# Changing a nanobody's loops against a thioredoxin-like protein

The starting design was a 118-residue nanobody with no reliably modelled position on its target, a thioredoxin-like fold domain-containing protein from unclassified Chloroflexota.

Target sequence: MEIKILCYRTPVCYSVWRVVQQAINQLSPQFPDADITINMIKDSTEIAKYTHNLLLPSLVINEKLICSGHIPSNEEVVAWLQVALATSGYQPVAMNG

Starting design: QVQLVESGGGLVQAGGSLRLSCAASRSISSIPRMGWYRQAPGKQRELVADIKRDGSTNYADSVKGRFTIARDNAKNTAYLQMNSLKPEDTAVYYCNAQLGLDPDFSLWGQGTQVTVSS

All structures and binding effects here were computed and would need confirmation by experiment. Residues are numbered sequentially along each chain, not by an antibody scheme. Each design was made from the best so far, called the parent sequence, by changing the binder's recognition loops (CDRs).

## I28R/D104G

Ile28 in CDR1 became arginine and Asp104 in CDR3 became glycine. Like all the starting residues, neither had assignable contacts. The variant was predicted to engage the target less strongly than the parent sequence did, and its placement remained uncertain.

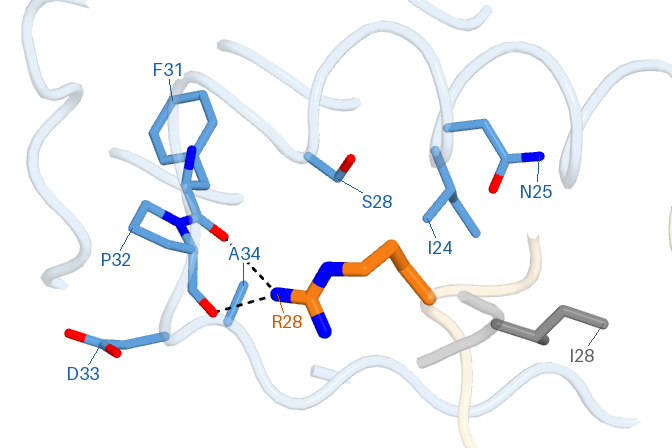
I28R is overlaid near target Ile24, Asn25 and Phe31, with the old side chain gray, the new one orange and target residues blue. Here and below, any dashes link polar atoms that lie close in one sampled model; the text follows the consensus of the predictions, so the two can differ.

## G100W/F105V

Within CDR3, tryptophan replaced Gly100 and valine replaced Phe105. Computed binding came out weaker than for the parent sequence. No dependable structure emerged to explain why.

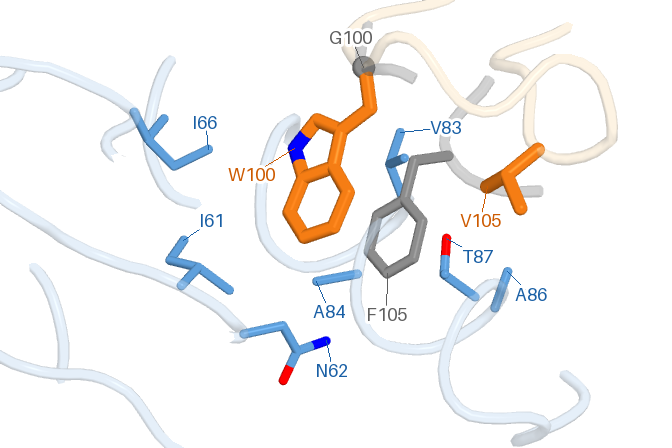
G100W/F105V is overlaid near target Ile61, Ile66 and Val83.

## L101V/F105Y

Binder Leu101 was shortened to valine, and Phe105 gained a hydroxyl as tyrosine. Predicted affinity declined from that of the parent sequence, and the interface stayed undefined.

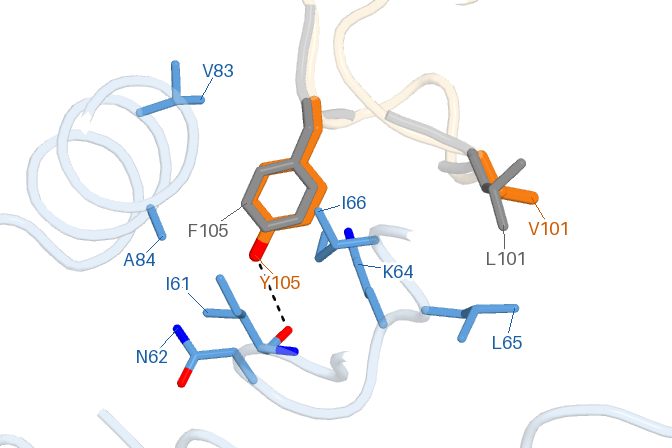
L101V/F105Y appears beside target Lys64, Leu65 and Ile66.

## L101Y/D102Q

Binder Leu101 became tyrosine, and acidic Asp102 became neutral glutamine. As modelled, this variant engaged the target less strongly than the parent sequence did, without settling on a site.

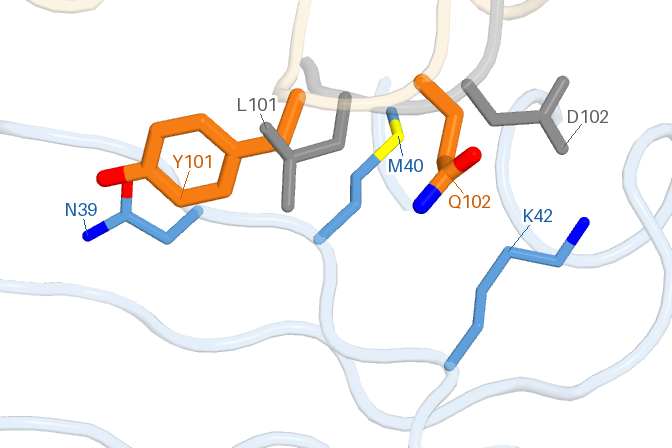
L101Y/D102Q is overlaid near target Asn39, Met40 and Lys42.

## L101Y/F105G

Tyrosine again replaced binder Leu101, while Phe105 was reduced to glycine. Predicted binding came out weaker than for the parent sequence. No contacts could be trusted.

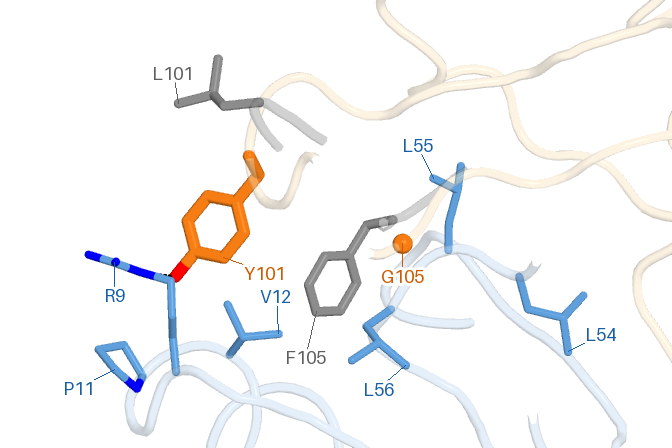
L101Y/F105G is overlaid near target Arg9, Val12 and Leu55.

## D102W/F105Y

Tryptophan replaced Asp102 and tyrosine replaced Phe105, making CDR3 more aromatic. Computed affinity fell below that of the parent sequence, with the binder's orientation still unresolved.

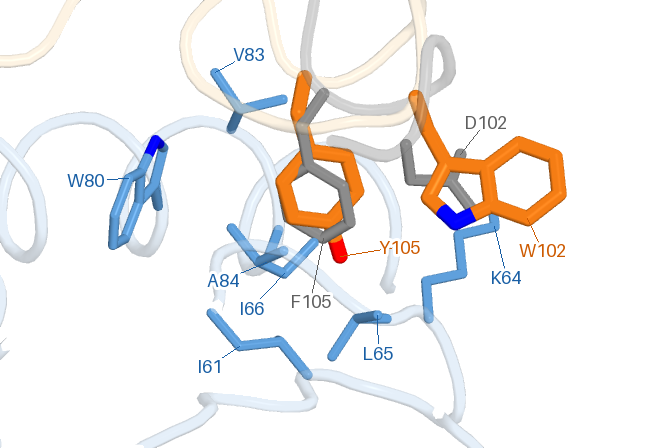
D102W/F105Y appears beside target Lys64, Ile66 and Trp80.

## G100Y/F105M

Binder Gly100 became tyrosine, and Phe105 became the more flexible methionine. The variant was predicted to hold the target less strongly than the parent sequence did, and it could not be placed reliably.

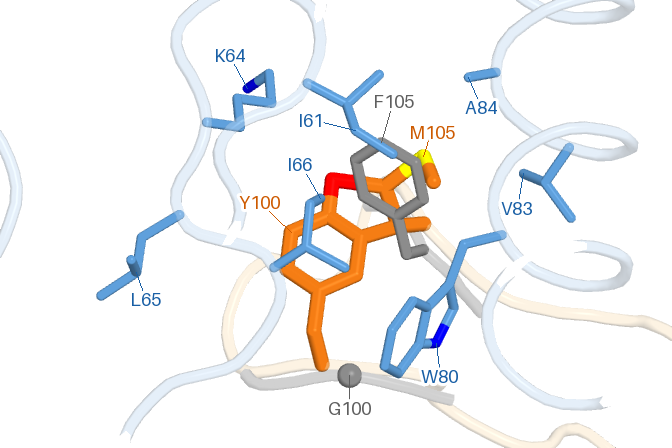
G100Y/F105M appears beside target Ile66, Trp80 and Val83.

## S29F/L101S/D104E

Ser29 in CDR1 became phenylalanine, while Leu101 and Asp104 in CDR3 became serine and glutamate. Modelled binding came out weaker than for the parent sequence. No clear interface accounted for the loss.

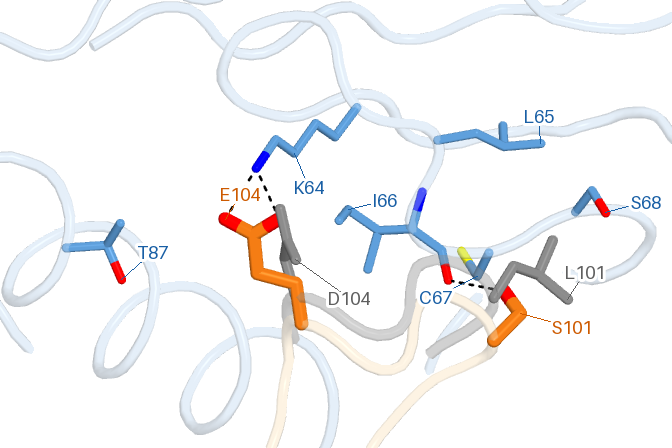
L101S and D104E appear beside target Lys64, Leu65 and Cys67.

## S29N/G100R

Asparagine replaced binder Ser29, and positively charged arginine replaced Gly100. Predicted affinity declined relative to the parent sequence, and the binding site remained in doubt.

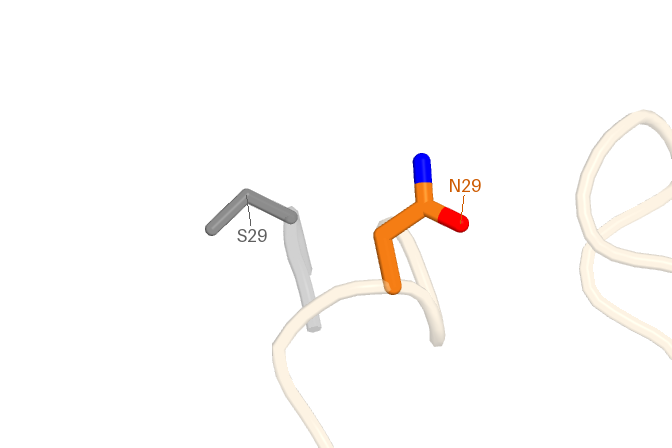
S29N is shown in overlay, with no target residue near enough to draw.

## L101Y/L107F

Binder Leu101 and Leu107 became the aromatic residues tyrosine and phenylalanine. This variant was computed to engage the target less strongly than the parent sequence did. Its position was also uncertain, and the starting design remained the parent.

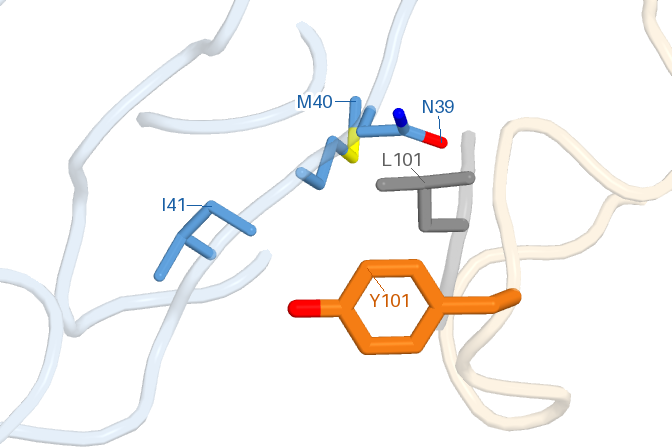
L101Y is overlaid near target Asn39, Met40 and Ile41.

## L99V/D104T

Binder Leu99 became valine and Asp104 became threonine; neither old residue had a defined partner. Predicted binding came out stronger than for the parent sequence, and both changes were carried forward.

An interface could now be read. Binder Val99 packed against Trp80 in a target helix and made a backbone hydrogen bond to it, while Thr104 hydrogen-bonded to Lys64 in a target strand. Both new residues are beta-branched, which restricts backbone motion and may have steadied CDR3, but neither change was tested alone.

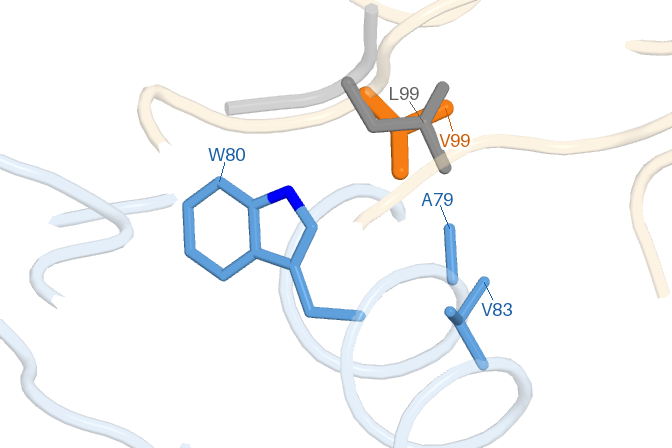
L99V appears beside target Ala79, Trp80 and Val83.

## G100S/T104N

Serine replaced binder Gly100, which had grazed target Ile66 and Trp80, and asparagine replaced Thr104, the partner of target Lys64. Predicted affinity showed little departure from that of the parent sequence, which was retained.

Ser100 rested against target Ile66 and Trp80, whereas Asn104 gave up the Lys64 bond and only brushed target Val83. Binder Val2, Ser25 and Ser27 gained contacts around target Ser73 and Glu75, but binder Val99 and Phe105 lost some packing. The gains and losses plausibly cancelled.

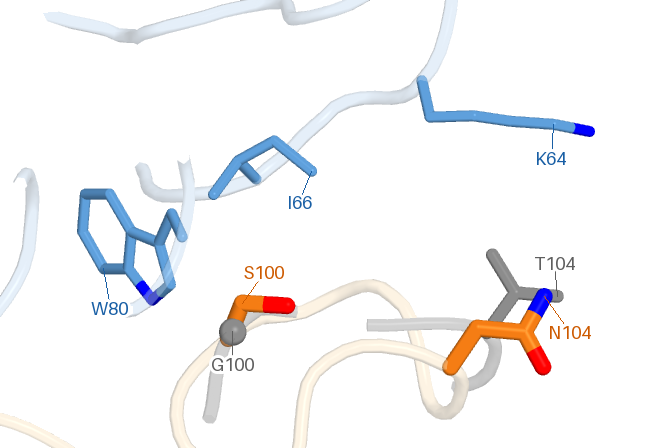
G100S/T104N appears beside target Lys64, Ile66 and Trp80.

## S27V/G100W/T104Q

Binder Ser27, in light contact with target Glu75, became valine. Gly100, beside target Ile66 and Trp80, became tryptophan, and Thr104, hydrogen-bonded to target Lys64, became glutamine. The variant was predicted to engage the target far less strongly than the parent sequence did and was discarded.

The binder no longer had a defined position. Tryptophan may have been too bulky for a space that accepted glycine or serine, although the other changes could also have contributed.

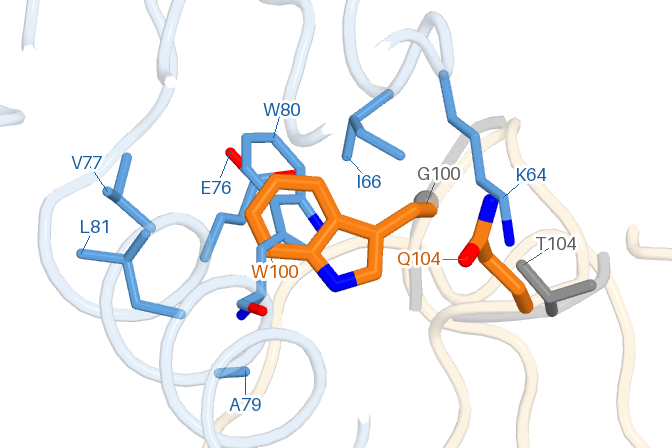
G100W and T104Q are overlaid near target Lys64, Ile66 and Trp80.

## S29I/R53S

Isoleucine replaced binder Ser29, which had hydrogen-bonded to target Glu76. Serine replaced Arg53 in CDR2, which had no lasting target contact. Computed binding came out far stronger than for the parent sequence, and this design became the new parent.

Ile29 lay against target Glu76, Ala79 and Trp80, while Ser53 found no regular partner. Binder Ile28 gained packing with target Glu75, binder Val99 shifted its packing from target Trp80 to Val83, and binder Phe105 lost its packing against target Ile61. Binder Leu101 also formed a backbone-to-backbone hydrogen bond with target Leu65. Burying nonpolar helix surface and pairing with the strand probably outweighed the lost serine bond, though a contribution from R53S could not be excluded.

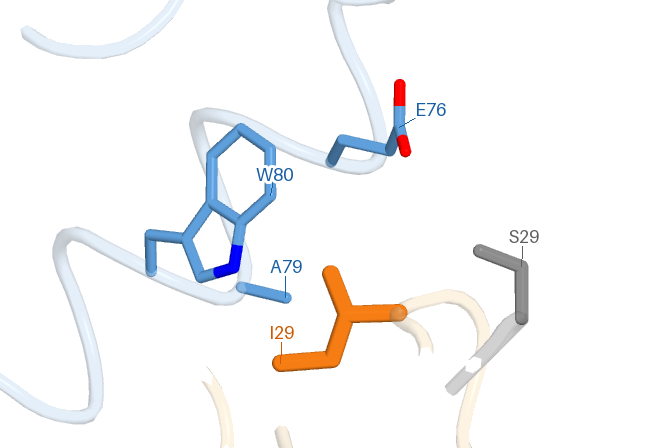
S29I is overlaid near target Glu76, Ala79 and Trp80.

## I28E/T104A

Binder Ile28, packed against target Glu75, became glutamate. Thr104, which had a backbone hydrogen bond to target Lys64, became alanine. Predicted affinity declined steeply from that of the parent sequence, and neither change was kept.

Glu28 put a negative charge close to target Glu75, and Ala104 merely packed against target Lys64. Binder Arg26 gained a salt bridge to Glu75, but binder Ile29 lost packing with target Ala79 and Trp80, as did binder Val99 with target Val83. Charge repulsion may have displaced CDR1, compounding the lost hydrogen bond.

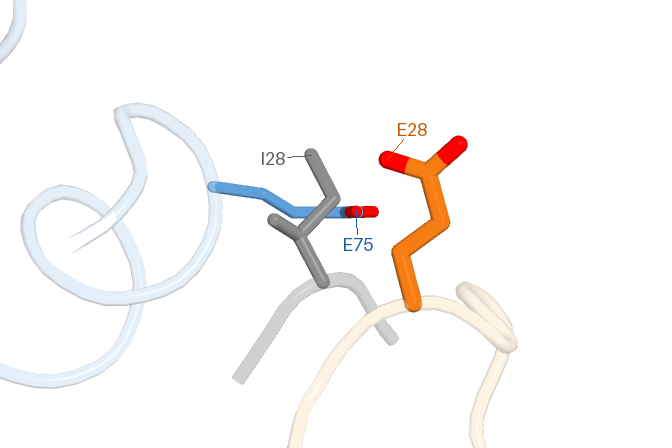
I28E is overlaid near target Glu75.

## I28L/P32I/S106G

Leucine replaced binder Ile28, which had rested on target Glu75. Isoleucine replaced Pro32, which lacked a stable contact, and glycine replaced Ser106, which had skimmed target Val83 and Thr87. The variant was predicted to engage the target more strongly than the parent sequence did, and all three changes were kept.

Leu28 lightly touched target Ala79 and Val83, while contacts at binder positions 32 and 106 were unchanged. Binder Val2 gained packing against target Gln82 and Val83, and binder Ile29 exchanged target Ala79 and Trp80 for Glu75. The loops may have settled differently, but the contacts did not clearly explain the gain.

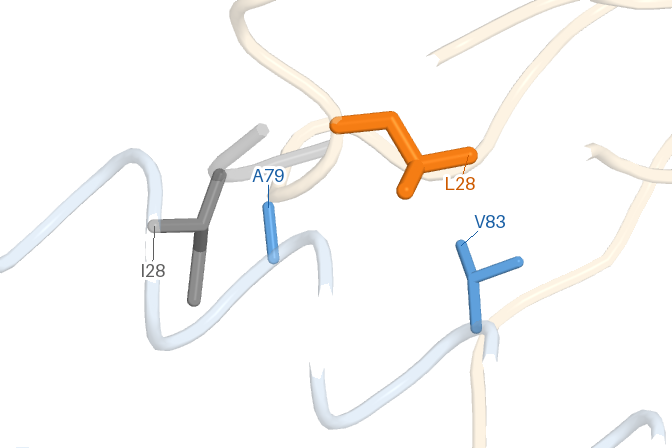
I28L is overlaid near target Ala79 and Val83.

## I28L/S29I/P32I/R53S/L99V/D104T/S106G

These accumulated changes gave the best design overall, with a confidently modelled interface and far stronger predicted binding than the starting design.

Final sequence: QVQLVESGGGLVQAGGSLRLSCAASRSLISIIRMGWYRQAPGKQRELVADIKSDGSTNYADSVKGRFTIARDNAKNTAYLQMNSLKPEDTAVYYCNAQVGLDPTFGLWGQGTQVTVSS

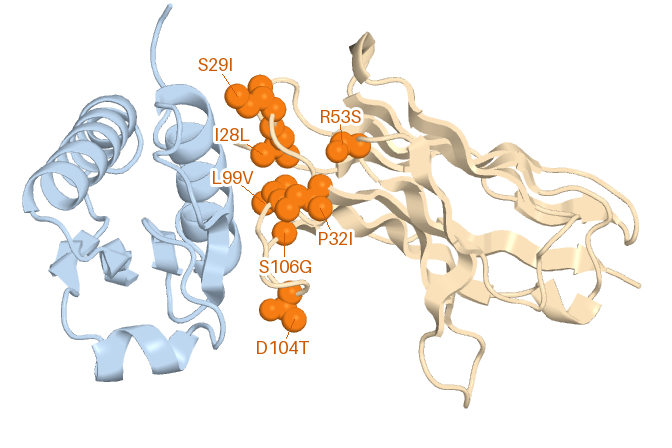
The whole final complex shows the target in pale blue and the binder in pale orange, with side chains changed from the start as orange spheres.

## What the target wants from a binder

The predictions favored a CDR3 that bridged the target's strand and helix with nonpolar side chains and backbone hydrogen bonds. Binder Leu101 paired with the backbone of target Leu65 and Ile66, supported by binder Asp102. Binder Phe105 packed among target Lys64, Ile66, Trp80, Val83 and Ala84, while binder Val99 and Leu107 covered target Val83. Small, polar Thr104 on the binder supplied hydrogen bonds to target Lys64.

Along the helix, they favored aliphatic side chains at binder positions 2, 28 and 29, with binder Ser27 and Ser30 hydrogen-bonding to target Gln82 and Glu76, respectively.

They disfavored charge at binder position 28, especially an acid near target Glu75, as well as bulk at position 100 and replacement of Leu101 or Phe105. These cautions remain inferences, because every change came with others and many of the designs had no reliable structure.